Designing a minibinder against a Pseudomonas carrier domain-containing protein

The target is a carrier domain-containing protein from Pseudomonas, or possibly one domain of it: MRADISEKVMQLFVDICGFIDRSQVSEQTDFIHDFKIIDDDLTCFVMQIKWQFNLHATQADWDHITTINQIVDLIVQRS

The starting design is a 67-residue minibinder: MNVEYYRFKKESTGKIADIEADFDNLILTVTFSTGRVLTLTIDDEDVFKEHVEDLIELLEGLGFEEI

Here is the predicted structure of the unmutated complex.
Amino acid sequence: MRADISEKVMQLFVDICGFIDRSQVSEQTDFIHDFKIIDDDLTCFVMQIKWQFNLHATQADWDHITTINQIVDLIVQRS
Amino acid sequence: MNVEYYRFKKESTGKIADIEADFDNLILTVTFSTGRVLTLTIDDEDVFKEHVEDLIELLEGLGFEEI
Repeated sequence: MRADISEKVMQLFVDICGFIDRSQVSEQTDFIHDFKIIDDDLTCFVMQIKWQFNLHATQADWDHITTINQIVDLIVQRS
Repeated sequence: MNVEYYRFKKESTGKIADIEADFDNLILTVTFSTGRVLTLTIDDEDVFKEHVEDLIELLEGLGFEEI
């Protein structure tokens, strides 16, 4: 179950950014700093995560998250 | 007809985010001044309202302010 969520999150990030190859992404990816993600992509990514996983998370939950594994852990915790 | 429009600006960059929340069709659209468009269709009104609120909070956390 967690592994399926992790793969979906990583693929979603690749799909949104458009310039990233799936092989460049892992759970340790810092999506804020590793790829110079801009506000547009970040907004799309966060909202798509909330939408696809039916995730109930507040801004406070997101303020400290910078890596893929932290998003996956949040989804697992709130599912 | 119940469509709500919001316009946000991030003063540090001058970037604009336009939100169209269509409560009749439950369609949430965000258009950034860079040309990026996000469209979400939600099938439950309460969930839709939550996503609208979440989007606004997210933009404010990124430094956008309603204008």

The site is mostly helical, with an acidic patch at target D39, D40 and D41 and a hydrophobic stretch around V46, M47 and W51. The binder meets the acids with K10, K15, T34 and R36, and covers the hydrophobic stretch with its fourth strand and its helix. All structures and outcomes here come from computation rather than experiment. Each variant is built on the running best and compared with it.

1. With L55F, predicted binding goes down sharply. In the starting design, L55 reaches from the binder's helix to target M47. With phenylalanine there, the binder cannot be placed reliably on the target, so there are no new contacts to read. The ring may be too bulky for the space leucine fills, and the mutation is dropped.

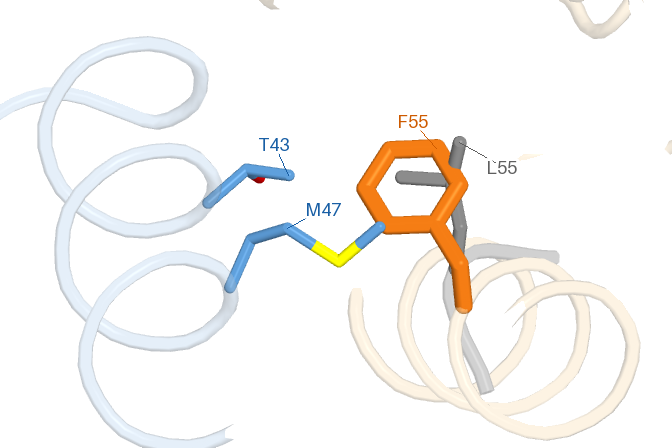
L55F near target T43 and M47, with the old side chain in gray, the new one in orange and target residues in blue. These views use one predicted model apiece and draw its polar contacts as dashes; the text follows the consensus of the predictions, so the two can differ.

2. F32N/T34N likely gives a far looser binder than the running best. F32, on the third strand, lies against target D40 and T43, while T34 in the following loop hydrogen-bonds to target D40. The variant has no dependable bound structure. Losing the aromatic surface, the hydroxyl or both could be responsible, and the starting design stays.

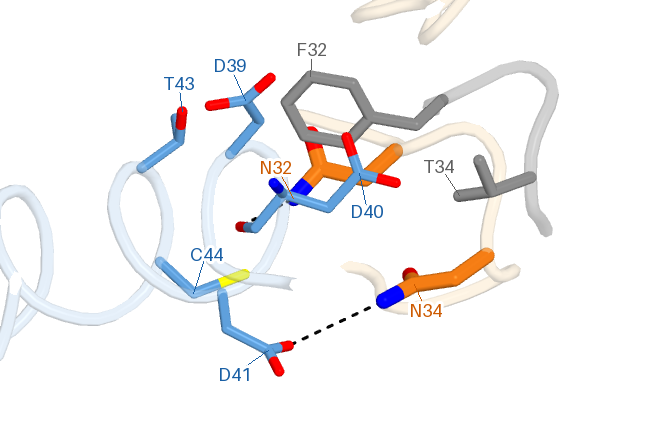
F32N/T34N with target D39, D40, D41, T43 and C44.

3. For the I42M variant, the computed affinity holds steady. Methionine on the fourth strand rests against target W51 just as isoleucine does, and binder K15 picks up a salt bridge to target D39. The more flexible hydrophobic chain seems to offer the tryptophan nothing extra, and it is not kept.

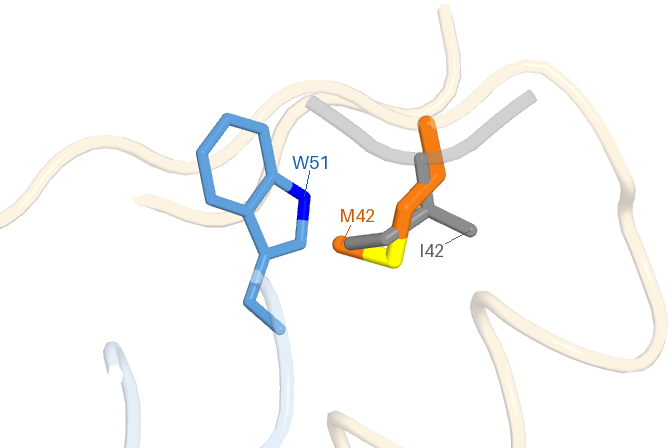
I42M beside target W51.

4. The complex with the binder bearing D54A/E57D is likely no different in strength from that with the running best. Both positions are on the binder's helix. Alanine gives up the salt bridge to target K50 but still touches that lysine, and residue 57 only grazes target Q59 in either form. The bridge may be worth little, as is common for charge pairs that compete with water. Neither mutation is adopted here.

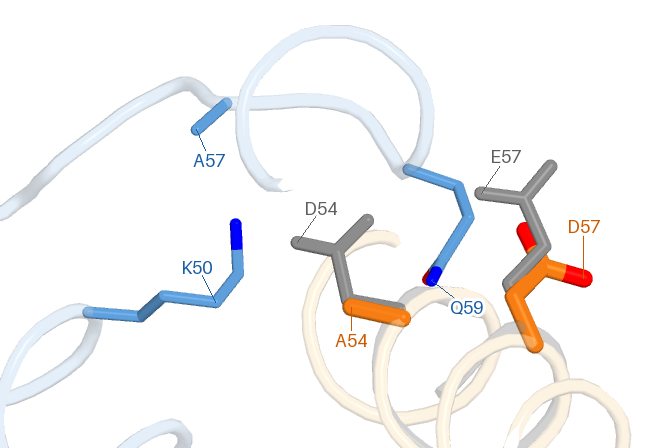
D54A/E57D with target K50, A57 and Q59.

5. With L59H, modelled binding drops steeply. L59, on the binder's helix, only brushes target T43, yet the histidine variant has no trustworthy binding mode. So faint a contact does not explain the loss. Perhaps this leucine supports the binder's own fold, and it stays in place.

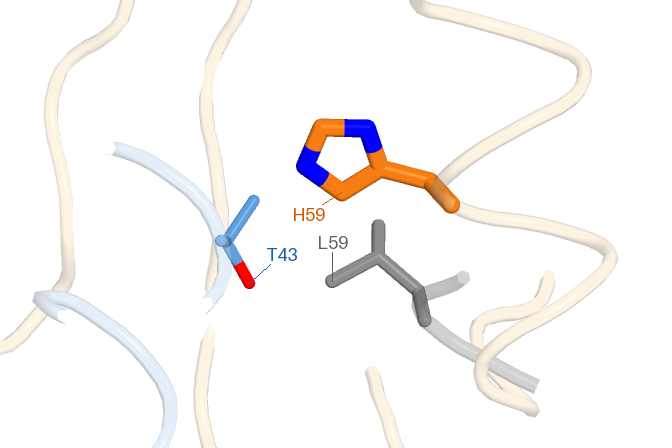
L59H beside target T43.

6. L58Q/F64R likely leaves the binder looser than the running best. On the helix, L58 covers target T43, V46 and M47, whereas glutamine lets go of M47. In the loop beyond, arginine trades the packing of F64 against target D39 for salt bridges to D39 and D40. Meanwhile binder K10 loses its bridge to target D39, and binder K15 switches from D40 to D39. The new charge may merely displace existing pairs while hydrophobic contact is lost, but the effects cannot be separated. Both mutations are dropped.

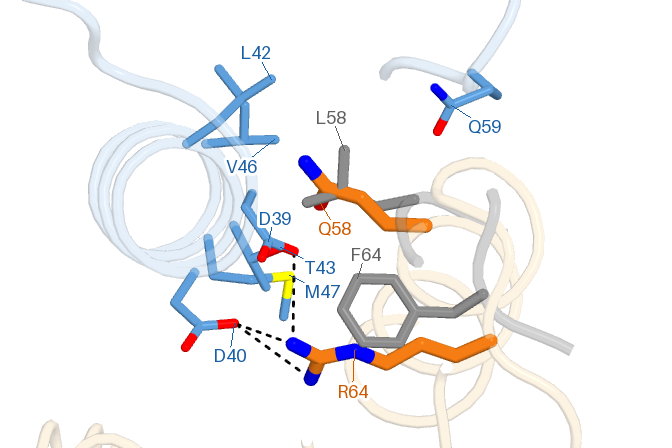
L58Q/F64R with target residues including D39, D40, T43, V46 and M47.

7. For the L58F variant, the predicted affinity declines. The ring keeps target V46 and M47, leaves T43, and reaches target K50, T58 and W62. The whole binder shifts, and its K10 and K15 lose their original salt bridges, though K15 finds target D39. The larger side chain appears to gain its contacts at the expense of the overall fit, so leucine remains.

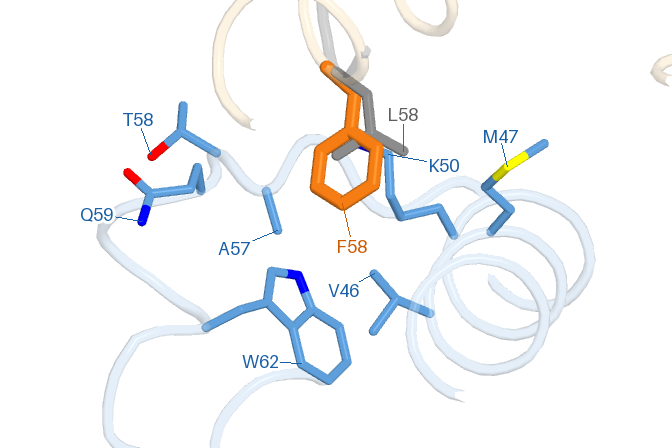
L58F, with the old binder laid onto the new pose, among target residues including V46, M47, K50, T58 and W62.

8. The complex with the binder bearing I42F/G61S is likely tighter than with the running best. Phenylalanine takes over the fourth strand's contact with target W51, and serine on the helix settles against target Q59, which glycine hardly reaches. An aromatic ring plausibly suits the broad face of tryptophan, and serine adds a small polar surface beside glutamine. Either could supply the gain, and both enter the running best.

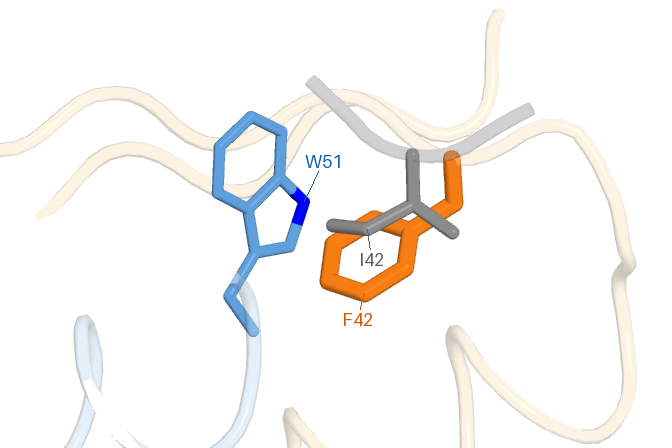
I42F beside target W51.

9. With R36K/E57D, predicted binding stays put. Like arginine, lysine on the fourth strand hydrogen-bonds to the backbone of target I16, forms a salt bridge with target D41 and lies against D40 and C44. Binder D57 has no lasting contact with the target. A long, positive side chain seems to serve at position 36 in either form, and the running best is unchanged.

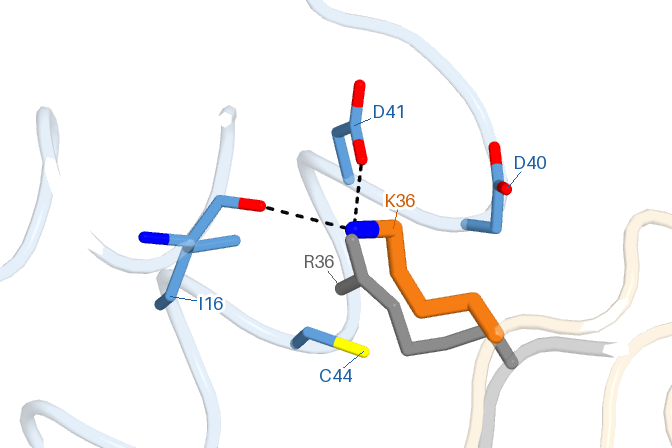
R36K with target I16, D40, D41 and C44.

10. L55F, now on the I42F/G61S background, likely makes the binder much looser than the running best. This time there are contacts to inspect. The ring touches target T43 as well as M47, while binder F32 loses T43 and binder L38 loses M47. This suggests that phenylalanine crowds its neighbours off the target, and it is rejected again.

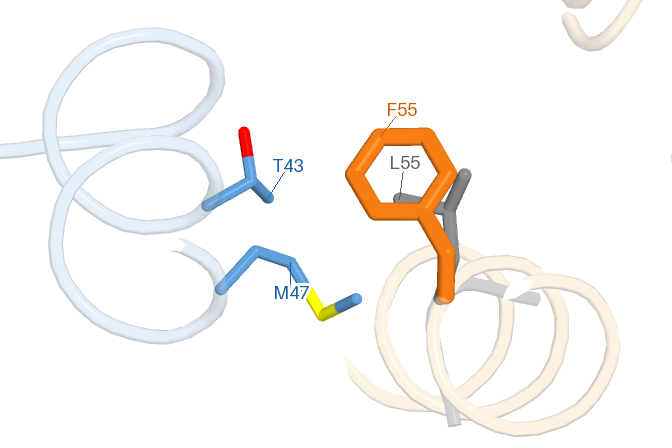
L55F with target T43 and M47.

11. For the T41L/F42I variant, the computed affinity falls. Binder residue 41 keeps its hydrogen bond to target W51, which it makes through the backbone, and the restored I42 still touches that tryptophan. The loss fits a preference for an aromatic ring at 42, but replacing threonine, a good strand former, may also cost something. T41 and F42 stay.

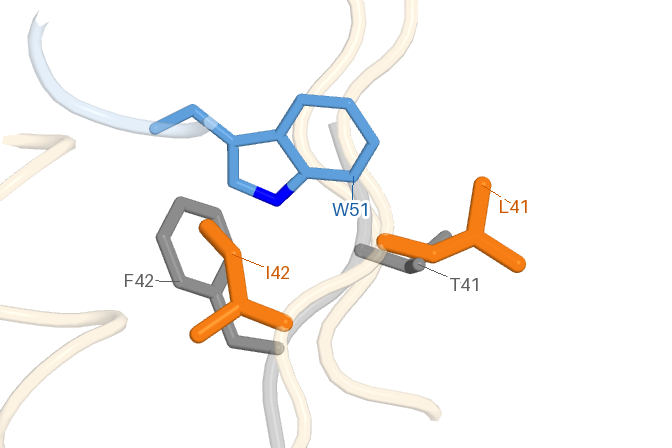
T41L/F42I beside target W51.

12. The complex with the binder bearing R36K/L62H is likely about as tight as with the running best. Lysine again preserves the links to target I16 and D41. Near the end of the binder's helix, histidine leans on target L42 where leucine leans on D39, and binder T13 and K15 form polar contacts with that aspartate. These exchanges may balance out, and neither mutation is carried forward.

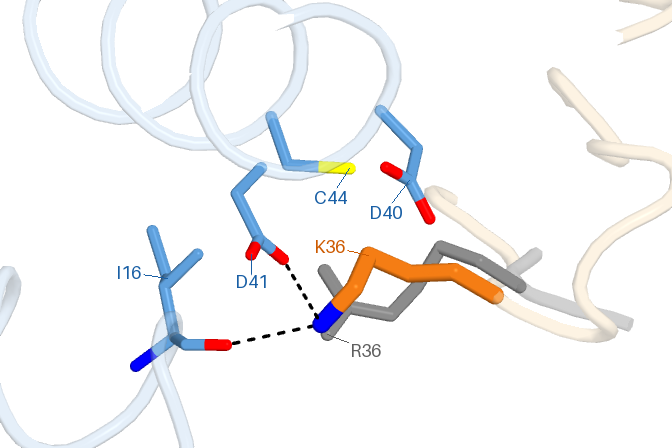
R36K with target I16, D40, D41 and C44.

13. With K15R, predicted binding goes up. Lysine on the second strand has a salt bridge to target D40, while arginine lacks it and only skims target I38. The contacts do not account for the gain, though they suggest that this bridge is dispensable. K15R joins the running best.

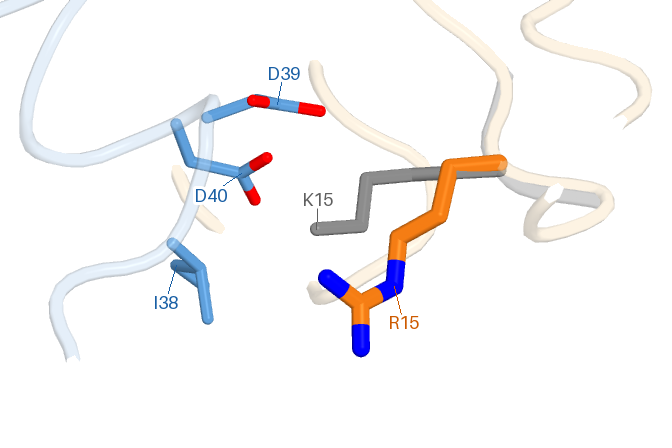
K15R with target I38, D39 and D40.

14. K9F/D54A likely gives a tighter binder than the running best. Position 9, on the first strand, makes no sustained contact with the target before or after. A54 again sheds the salt bridge to target K50 while staying against it. Binder H51 now also touches K50, and binder S61 gains a hydrogen bond to target Q59. Alanine may let the helix settle better, but it brought no gain alongside E57D, so the new background or an indirect effect of F9 could matter. Both mutations are kept.

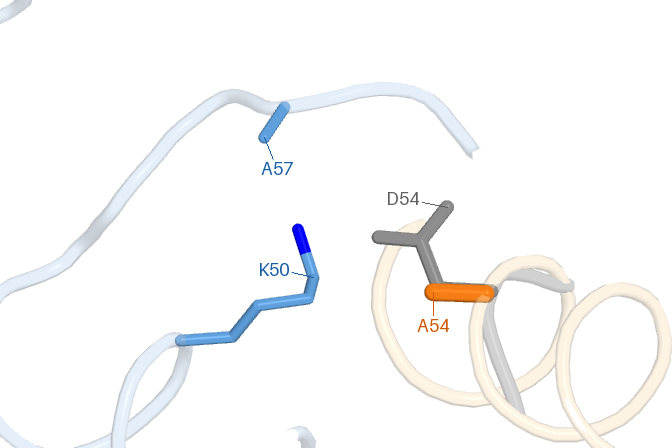
D54A with target K50 and A57.

15. For the T34E/L40V variant, the modelled affinity declines sharply. Glutamate replaces the loop's hydrogen bond to target D40 with a negative charge close to that acid. On the fourth strand, the shorter valine keeps target W51 but no longer reaches M47. Binder T41 also loses its backbone bond to W51, and binder A54 parts from target K50. Charge repulsion and thinner packing are both plausible causes, and the pair is discarded.

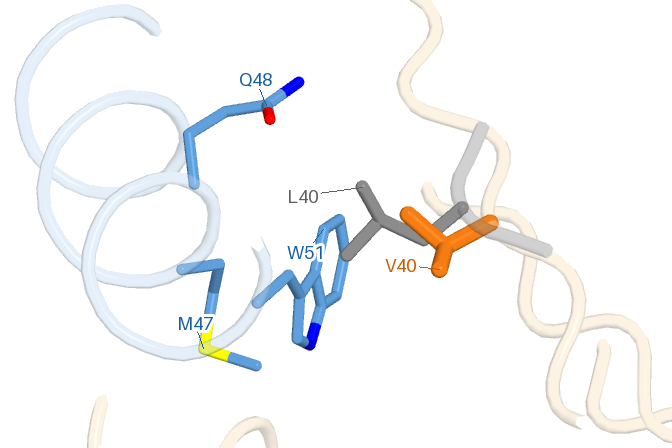
L40V with target M47, Q48 and W51.

16. The complex with the binder bearing L62N is likely looser than with the running best. Asparagine gives up leucine's contact with target D39 and scarcely reaches target L42. Binder T13 and R15 gain contacts with D39, apparently without making up the difference. Since histidine was tolerated here alongside R36K, the position may need enough bulk to lie against the target. L62 stays.

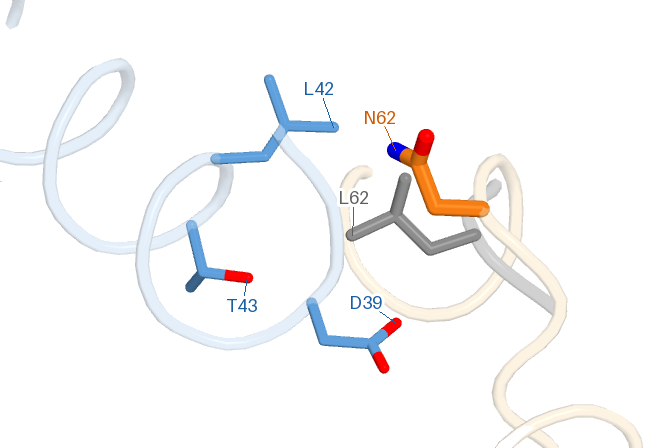
L62N with target D39, L42 and T43.

17. With R36Y, expected binding goes far down. Tyrosine still rests on target D40 and C44, but the salt bridge to D41 and the hydrogen bond to the I16 backbone disappear. The lysine variants preserved these links and held level, which points to a flexible, positively charged donor as the feature that matters. Arginine is retained.

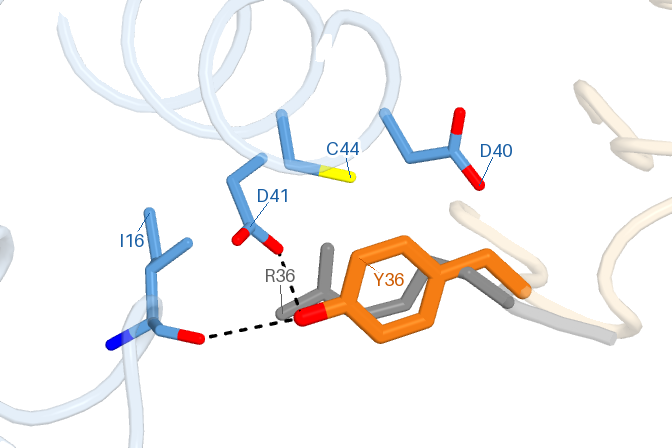
R36Y with target I16, D40, D41 and C44.

18. T41D/H51L likely leaves the binder looser than the running best. The new aspartate keeps the strand's backbone bond to target W51, and leucine on the helix touches target M47, K50 and W51, as histidine does. With the partners unchanged, the contacts offer no explanation. Aspartate's poor fit in strands or the loss of histidine's flat ring might contribute, and neither mutation is kept.

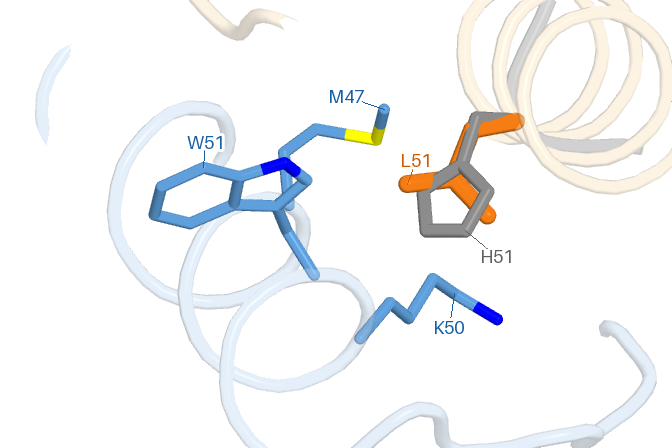
H51L with target M47, K50 and W51.

The best design overall carries K9F/K15R/I42F/D54A/G61S. Its interface is modelled with confidence, and it is predicted to bind far better than the starting design.

Its sequence is: MNVEYYRFFKESTGRIADIEADFDNLILTVTFSTGRVLTLTFDDEDVFKEHVEALIELLESLGFEEI

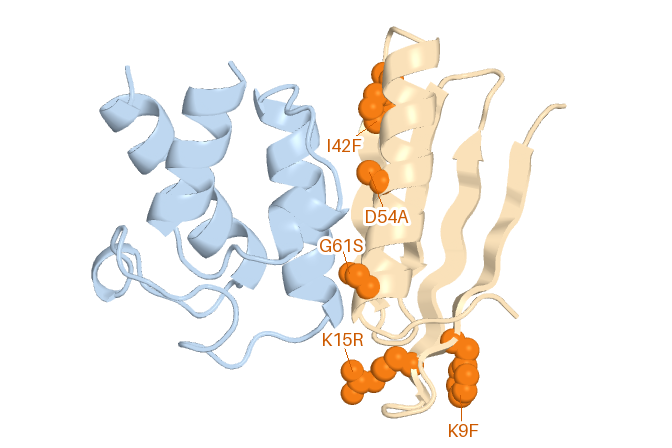
The whole final complex, with the target in pale blue, the binder in pale orange and side chains that differ from the start as orange spheres.

At the target's acidic patch, the predictions favor a long, positive side chain at binder position 36, arginine or lysine, that reaches both target D41 and the I16 backbone. Around it, the best design keeps aromatic F32 and hydrogen-bonding T34 against target D40, with binder K10, L62 and F64 on target D39. Salt bridges are not all equally valuable, since the favored design does without those at binder positions 15 and 54.

Over target V46, M47 and W51, the predictions favor closely fitted hydrophobic side chains. Binder leucines 38, 40, 55 and 58 cover this region along with H51, and the backbone of T41 bonds to the tryptophan. Aromatic F42 against target W51 and small, polar S61 against target Q59 are favored as a pair.

The predictions argue against enlarging binder L55 or L58 to phenylalanine, and against histidine at 59, asparagine at 62 or tyrosine at 36. Paired mutations also caution against placing an acid beside target D40, shortening binder L40, or making binder F32 or L58 polar. What the predictions favor is a binder that anchors a positive charge at target D41 and covers M47 and W51 without crowding them.